# Lecture Notes: Reading a Nanobody Interface One Substitution at a Time

The target is an ArnR1-like winged helix-turn-helix domain-containing protein from Methanosarcinaceae, and the binder is a nanobody, a single antibody domain that meets its target mainly through three loops, CDR1 to CDR3.

Target sequence: MGVVNIRRSRIDITLDILKIASNGAKKTEIVYGANLNSNITNKYLDMLKQKELIKQQENIFVTTDKGKEYQELAKGLELK

Starting binder sequence: EVQLVESGGGLVQAGGSLRLSCVASGITLSGNLLAWYRQPPGNERDWVATIIEDRTQYADSVKGRFTVSRDNAKNTLYLQMNSLEPEDTATYYCWDFDNRIWGQGTLVTVSS

This is the structural model for those sequences.
Amino acid sequence: MGVVNIRRSRIDITLDILKIASNGAKKTEIVYGANLNSNITNKYLDMLKQKELIKQQENIFVTTDKGKEYQELAKGLELK
Amino acid sequence: EVQLVESGGGLVQAGGSLRLSCVASGITLSGNLLAWYRQPPGNERDWVATIIEDRTQYADSVKGRFTVSRDNAKNTLYLQMNSLEPEDTATYYCWDFDNRIWGQGTLVTVSS
């Protein structure tokens, strides 16, 4: 029960979702893997698709190349 | 038209401080991944700092001396540079990752 009691920033949740979807993930895998609920997950997935950090083919969400660059910059690694 | 315009560069003595500004027009910076890069004379462009909302990351060479921030109401990204060293001499660029847009740069020269 204690896992969801840890406060994560919006950026931490974003990074978790991008990691889970790296090789493709269903929404349910993202909900459980990122310790979210369905409504919050939809909100993030809509935002991530809008920013082109994730793409959706049918029921599968996949982190884009732009999403991978986002992860590297958020970790403080230089992109050239 | 979409653009980022840096300002605040200039000549400063070692140990001094400067505050750079990057004003956006045609786009909104709120919610975007924003960064500062710098290009020393005759060298490649190097990453300096990143800001996403209130989360920041810094290159080791500037950590503790530089602070990136933003003012969403003014659509402006800032870089506060303290304890400047001659090695900080460079043209500084702001970058909006979400829109893939660079500013034109502002020159910072730190003399010993």

Residues are numbered sequentially along each chain as shown. Structures and outcomes alike were computed: what follows are predicted changes in binding, and nothing here was measured.

The site on the target combines a greasy surface with a charged rim. Target residues I11, L15, Y70, L73, A74, L77 and L79 offer nonpolar surface. Around them lie positive charges at R10, K51, K66 and K80, and negative ones at D12, E69 and E78. Most of the site is helical, while S9 and the stretch from L77 to K80 lie in loops.

In the starting model, binder residues L33 (CDR1), I52 (CDR2) and F97 (CDR3) covered the greasy part. Binder E53 and R55 in CDR2 paired with target R10 and D12, and binder D98 and R100 in CDR3 paired with target K51 and E69. In each step, substitutions were made in the best design so far, called the parent sequence.

## Step 1: T50→A + I52→A

This step shortened two neighboring CDR2 side chains. Predicted binding was weaker, so the parent sequence stayed as it was. In the parent, I52 rested against target I11 and A74, whereas T50 made only slight contact with L73. Alanine at 52 had no lasting contact with the target, and A50 grazed L77. The binder also shifted, and R55 gained contact with target L79. A likely reason for the loss is that alanine was too small to replace the nonpolar surface of I52, though the two substitutions were not separated.

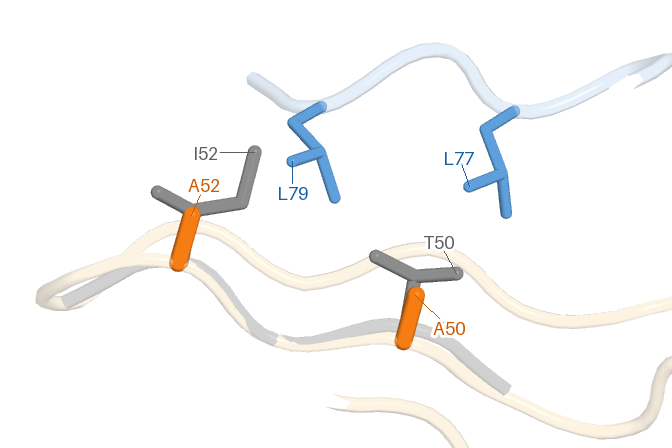
Close-up of T50→A + I52→A, with the old binder laid onto the new pose and target residues L77 and L79 drawn; old side chains are gray, new ones orange and target residues blue. Here and below, any dashes link polar atoms that lie close in one sampled model; some don't hold up in repeat predictions, and the text doesn't count them.

## Step 2: L33→I

Here a CDR1 leucine became isoleucine, a side chain of the same size but with its branch closer to the backbone. The result was weaker predicted binding, and L33 was kept. Both residues sat against target Y70 and L73, so the direct contacts do not explain the result. Changes appeared farther away: the salt bridge between binder E44 and target K80 was lost, as was contact from binder W47 to G76 and from binder Q57 to K75. Whether those losses caused the drop cannot be told from this step.

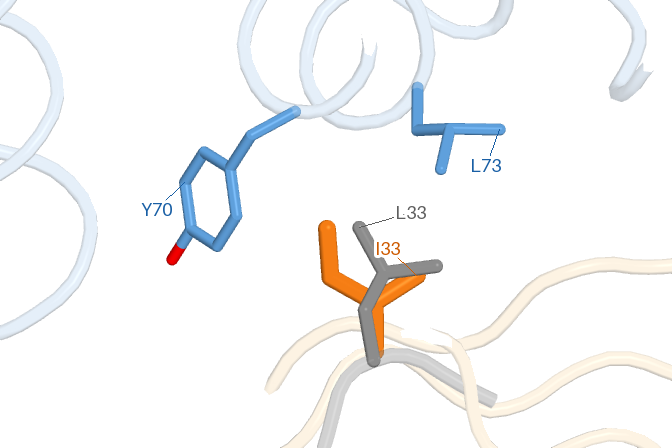
Close-up of L33→I, with target residues Y70 and L73 drawn.

## Step 3: T50→I + E53→K

One substitution added nonpolar bulk to CDR2, and the other reversed a charge. The pair was predicted to bind more weakly than the parent sequence, which therefore remained in place. I50 did find a nonpolar partner in target L77, and R55 gained a hydrogen bond to S9. At position 53, however, a salt bridge with target R10 gave way to two positive charges close together. That repulsion plausibly outweighed the gains, although the binder also shifted and the substitutions were tested only as a pair.

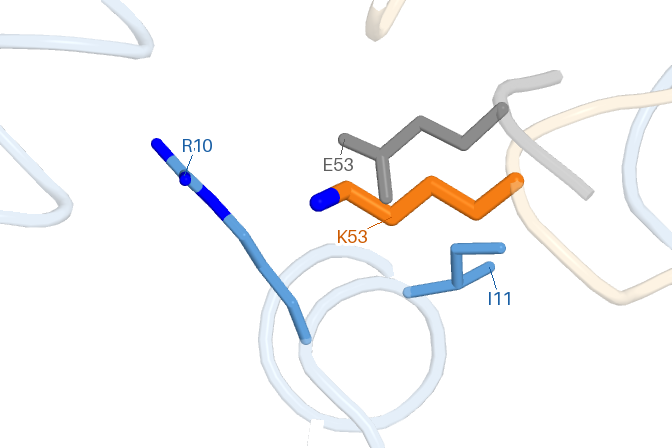
Close-up of E53→K, with target residues R10 and I11 drawn.

## Step 4: E53→R

The same CDR2 position now received arginine, alone. Predicted binding was much weaker, and E53 was retained. In the parent, E53 paired with target R10 and touched I11. The model with R53 did not settle on a trustworthy placement, so its contacts cannot be read. The charges still suggest a reason: like lysine, arginine would bring a positive charge toward the positive R10.

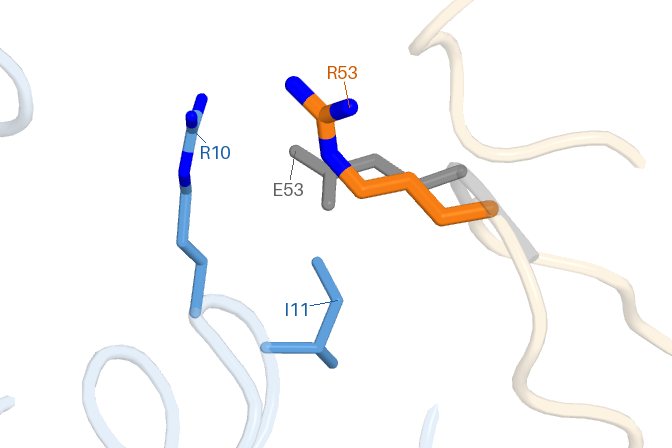
Close-up of E53→R, with target residues R10 and I11 drawn.

## Step 5: G31→E + D98→L

This step put a negative charge into CDR1 and removed one from CDR3. Predicted binding was weaker, leaving the parent sequence unchanged. D98 had formed a salt bridge with target K51. L98 lay against K51 and L53 instead, while the backbone at 98 kept its hydrogen bond to K66. E31 gained a backbone hydrogen bond to K51, but its acidic side chain formed no salt bridge in the model. The two substitutions were not separated, so neither can be blamed, and the contacts alone do not settle the cause.

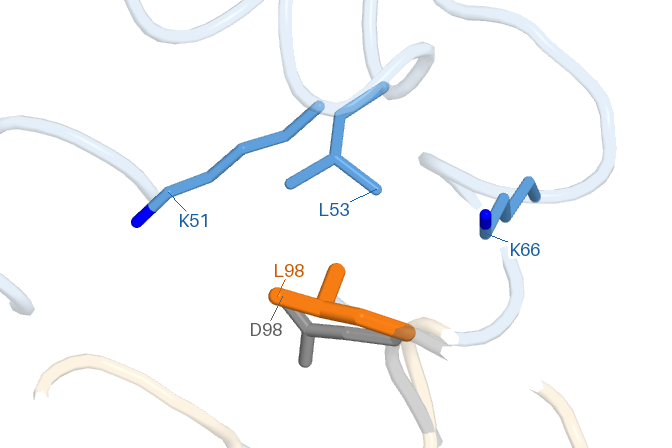
Close-up of D98→L, with target residues K51, L53 and K66 drawn.

## Step 6: N32→P + F97→Y

Proline entered CDR1, and a CDR3 phenylalanine gained a hydroxyl group. Predicted binding fell by a large margin, and neither substitution was kept. Before the change, N32 made only marginal contact with target K51, while F97 was a major contact, lying against K66, E69, Y70 and L73. No reliable placement emerged for the new pair, so the contacts offer no explanation. Proline restricts the backbone and tyrosine adds polarity to a largely greasy contact; either could matter, and the step does not separate them.

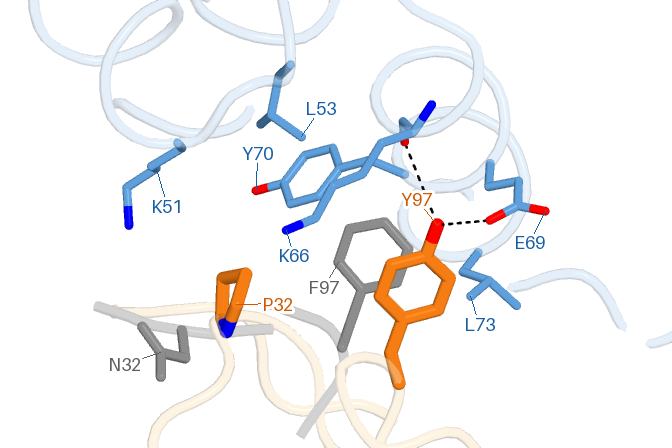
Close-up of N32→P + F97→Y, with target residues K51, L53, K66, E69, Y70 and L73 drawn.

## Step 7: L33→I + I52→L

The CDR1 substitution from Step 2 returned, now joined by a leucine in CDR2. Together they gave stronger predicted binding, and the double variant became the new parent sequence. I33 still met target Y70 and L73. Residue 52 exchanged its contact with A74 for contacts with Y70 and L77, while keeping I11. The binder shifted, bringing T50 and R55 against L77 and adding a backbone hydrogen bond between D54 and K80. The broader nonpolar contact of L52 is a reasonable explanation, but L52 was not tested alone. The E44 salt bridge with K80 was lost here too, so its loss does not by itself foretell a poorer prediction.

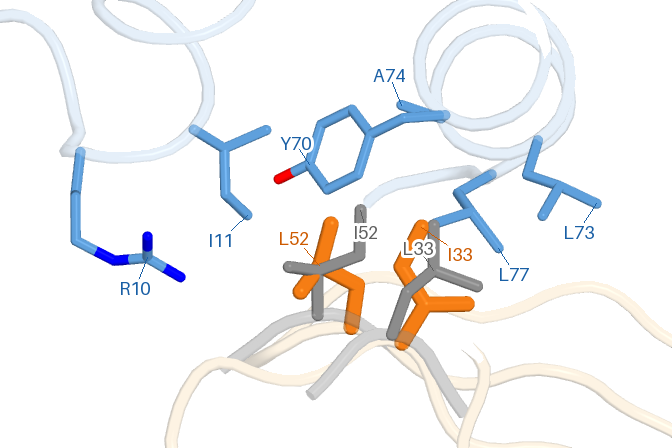
Close-up of L33→I + I52→L, with target residues R10, I11, Y70, L73, A74 and L77 drawn.

## Step 8: L52→F + T56→D

An aromatic ring replaced L52, and a negative charge replaced T56, both in CDR2. Predicted binding was much weaker, so L52 and T56 remained. F52 kept target I11 and L77 but lost Y70. At 56, a backbone hydrogen bond with E78 disappeared, and contact with K80 became marginal. These lost contacts fit the outcome, though the share due to each substitution is unknown.

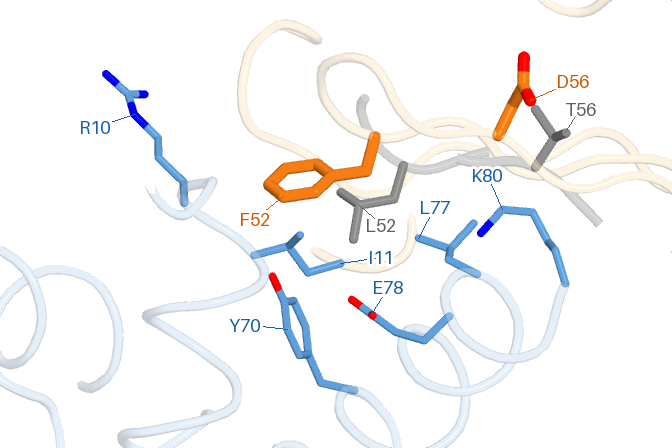
Close-up of L52→F + T56→D, with target residues R10, I11, Y70, L77, E78 and K80 drawn.

## Step 9: Q57→R + D98→V

CDR2 gained a positive charge while CDR3 lost a negative one. Predicted binding was stronger, and both substitutions entered the parent sequence. R57 kept contact with target G76 and L77, despite losing the side-chain hydrogen bond that Q57 had made to the backbone of G76. V98 gave up the salt bridge with K51 but lay against that residue, and the backbone bond to K66 persisted. New backbone hydrogen bonds ran from S30 to K51 and from G31 to Y70. These may have helped offset the lost polar contacts, but the pair leaves the source of the gain open.

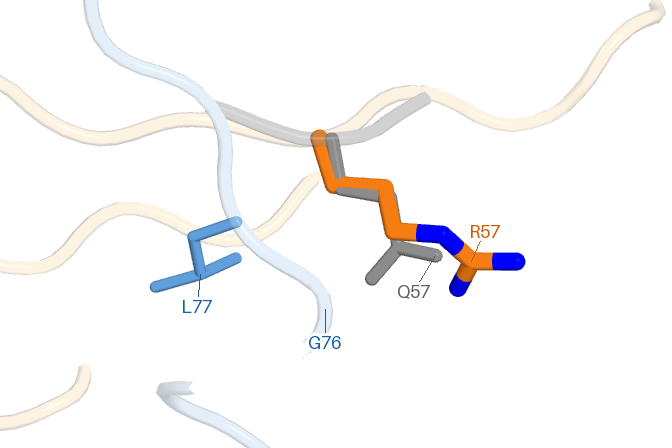
Close-up of Q57→R, with target residues G76 and L77 drawn.

## Step 10: S30→F

A small polar CDR1 residue became a large aromatic one. Predicted binding was about the same, and S30 stayed. F30 gained contact with target R10 and I11, and the backbone hydrogen bond to K51 survived. The added contact evidently brought no clear predicted benefit, and the model does not show why.

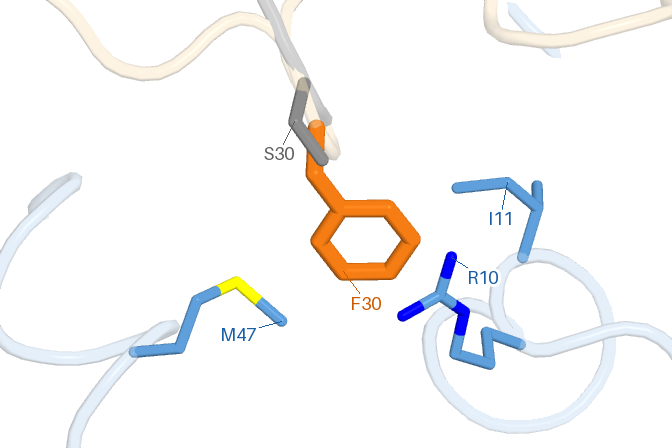
Close-up of S30→F, with target residues R10, I11 and M47 drawn.

## Step 11: R57→I

This substitution replaced a long, charged CDR2 side chain with a shorter, nonpolar one. Predicted binding was much weaker, and R57 was kept. R57 had lain along target G76 and L77. The placement of I57 was too uncertain to interpret, so the contacts cannot explain the drop. Since both glutamine and arginine had served here, the loss of a polar end group is one possible reason.

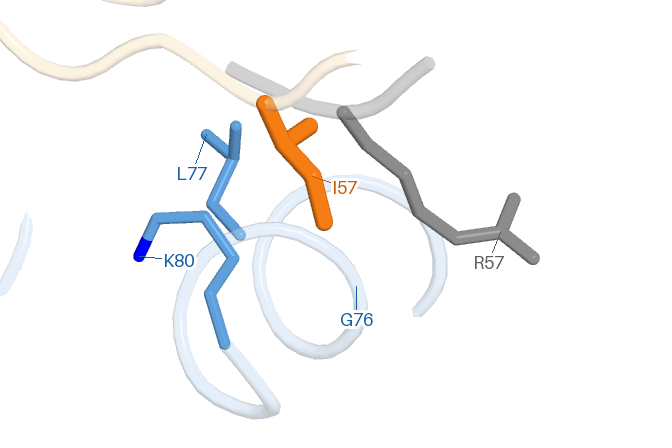
Close-up of R57→I, with target residues G76, L77 and K80 drawn.

## Step 12: I33→L

Position 33 went back to its starting residue, now in the company of L52, R57 and V98. Predicted binding was weaker, so I33 remained. L33 kept contact with target L73 but lost Y70, which may account for the drop. In Step 2 the opposite exchange had also been unfavorable, so the preference at 33 appears to depend on the surrounding residues.

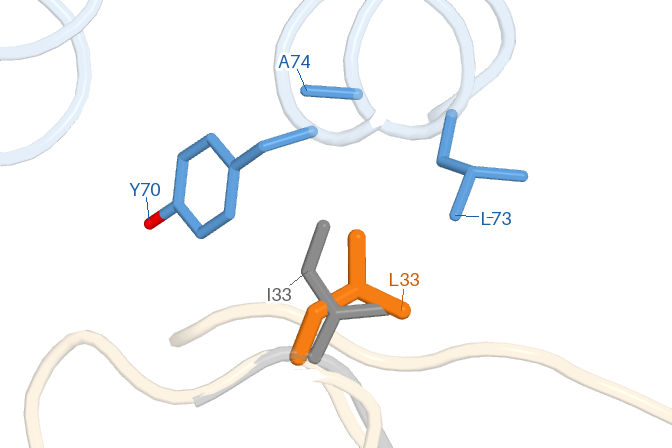
Close-up of I33→L, with target residues Y70, L73 and A74 drawn.

## Step 13: S30→R + I33→L

Leucine at 33 was tried again, this time alongside a positive charge at 30. Predicted binding was much weaker, and the parent sequence was unchanged. L33 touched both Y70 and L73 in this model, so lost contact at 33 cannot be the explanation. R30 sat close to target R10, and the backbone bond to K51 was gone. Repulsion between the two arginines is a plausible contributor.

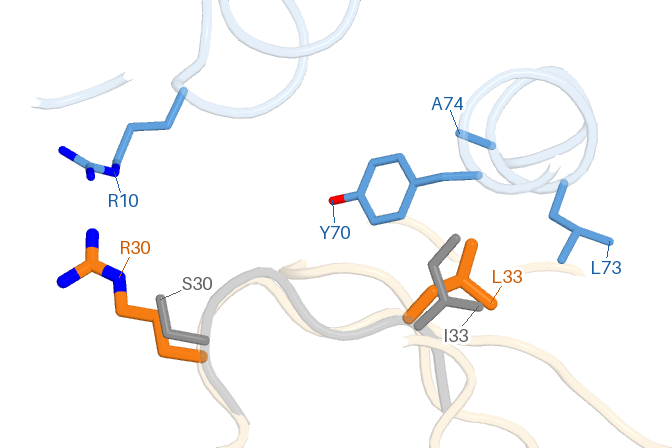
Close-up of S30→R + I33→L, with target residues R10, Y70, L73 and A74 drawn.

## Step 14: S30→E

Position 30 next received a negative charge. Predicted binding was essentially unchanged, and S30 was retained. E30 formed a salt bridge with target R10 and preserved the backbone bond to K51. Opposite charges met, yet no net gain was predicted; the contacts do not reveal what offset the new pair.

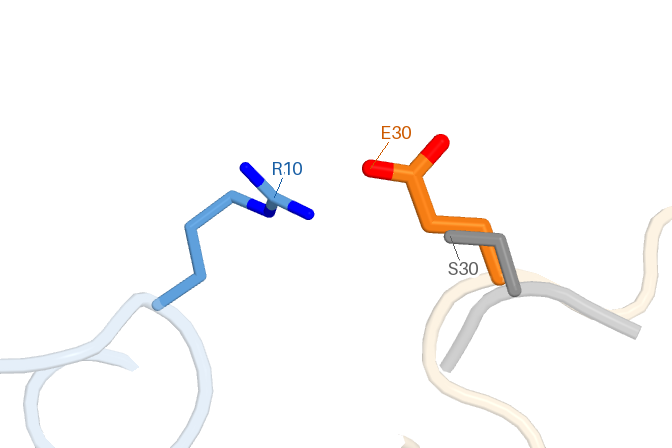
Close-up of S30→E, with target residue R10 drawn.

## Step 15: I51→M + R55→V

Two more CDR2 residues changed, one of them a charged contact residue. Predicted binding was much weaker, and both originals were kept. I51 had made only slight contact with L77, and M51 made none that lasted. R55 had bonded to S9, paired with D12 and touched I11, L77, E78 and L79; V55 retained only I11 and L77. Valine's lack of charge and shorter reach probably mattered, even though E53 gained a salt bridge with R10. The effect of M51 was not isolated.

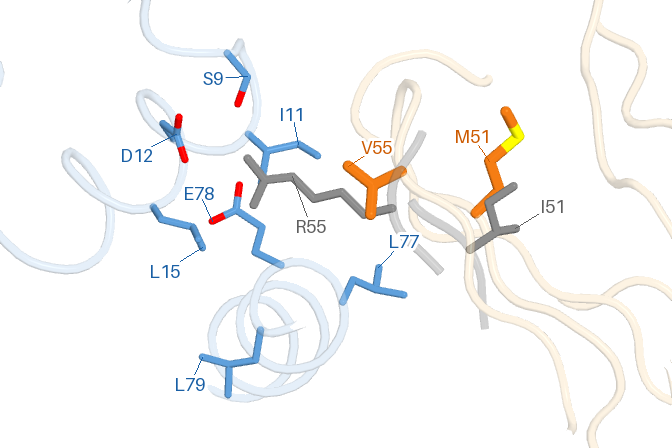
Close-up of I51→M + R55→V, with target residues S9, I11, D12, L15, L77, E78 and L79 drawn.

## Step 16: G31→D

Glycine, which has no side chain to offer, became aspartate in CDR1. Predicted binding was stronger, and D31 joined the parent sequence. D31 formed a salt bridge with target R10 and touched M47 and K51, while its backbone kept the hydrogen bond to Y70. E53 also paired with R10 in this model. Because this substitution was made alone, the predicted gain belongs to it, and the new opposite-charge contact is the likely reason.

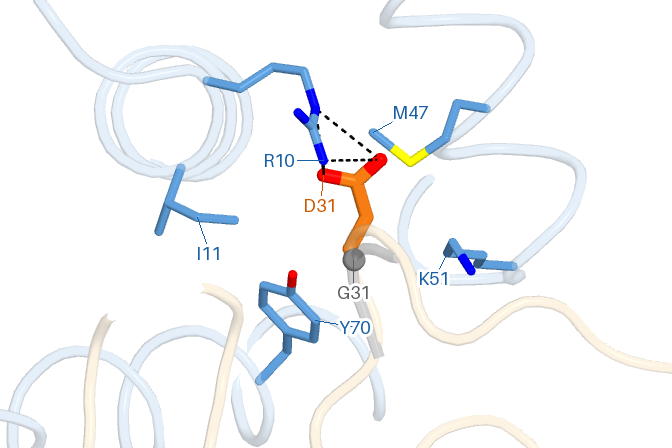
Close-up of G31→D, with target residues R10, I11, M47, K51 and Y70 drawn.

## The Final Design

The best design carried G31→D, L33→I, I52→L, Q57→R and D98→V, and its predicted binding was much stronger than that of the starting sequence.

Final binder sequence: EVQLVESGGGLVQAGGSLRLSCVASGITLSDNILAWYRQPPGNERDWVATILEDRTRYADSVKGRFTVSRDNAKNTLYLQMNSLEPEDTATYYCWDFVNRIWGQGTLVTVSS

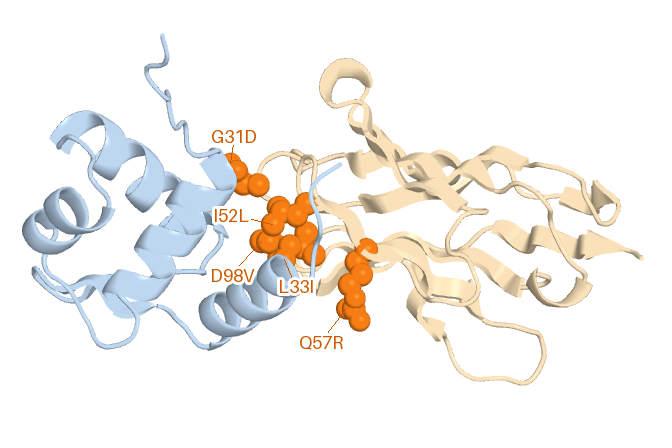
The whole final complex, with the target in pale blue, the binder in pale orange and the side chains that differ from the start shown as orange spheres.

## What This Target Wants from a Binder

The predictions favored a nonpolar center at binder positions 33, 52 and 97. Leucine at 52 spanned target I11, Y70, A74 and L77 in the final model; alanine and phenylalanine appeared only in unfavorable pairs. Isoleucine at 33 suited the final setting but not the starting one, so 33 and 52 are best considered together. F97 covered much of the target's K66 to L73 stretch, and the only alternative, tyrosine, was tested alongside a proline.

Around target R10, the predictions favored negative charge: glutamate at 53 and aspartate at 31. Positive charge at 53 was unfavorable both alone and in a pair, and arginine at 30 fared badly beside I33→L. More negative charge was not automatically better, since glutamate at 30 changed little.

Arginine at 55 is worth keeping for its links to target S9 and D12, though its replacement was tested only with I51→M. A long polar side chain suited position 57, where isoleucine was strongly unfavorable. At 98, valine was accepted in a favorable pair while leucine appeared in an unfavorable one, so the salt bridge with K51 seems dispensable but the best residue remains unsettled. R100, never varied, paired with target E69 in both the starting and final models.

The broad lesson from these predictions is to match the greasy center with well-fitted nonpolar side chains, place negative charge near R10, and avoid adding positive charge there. A new contact is a reason to test a substitution, not proof that it will help.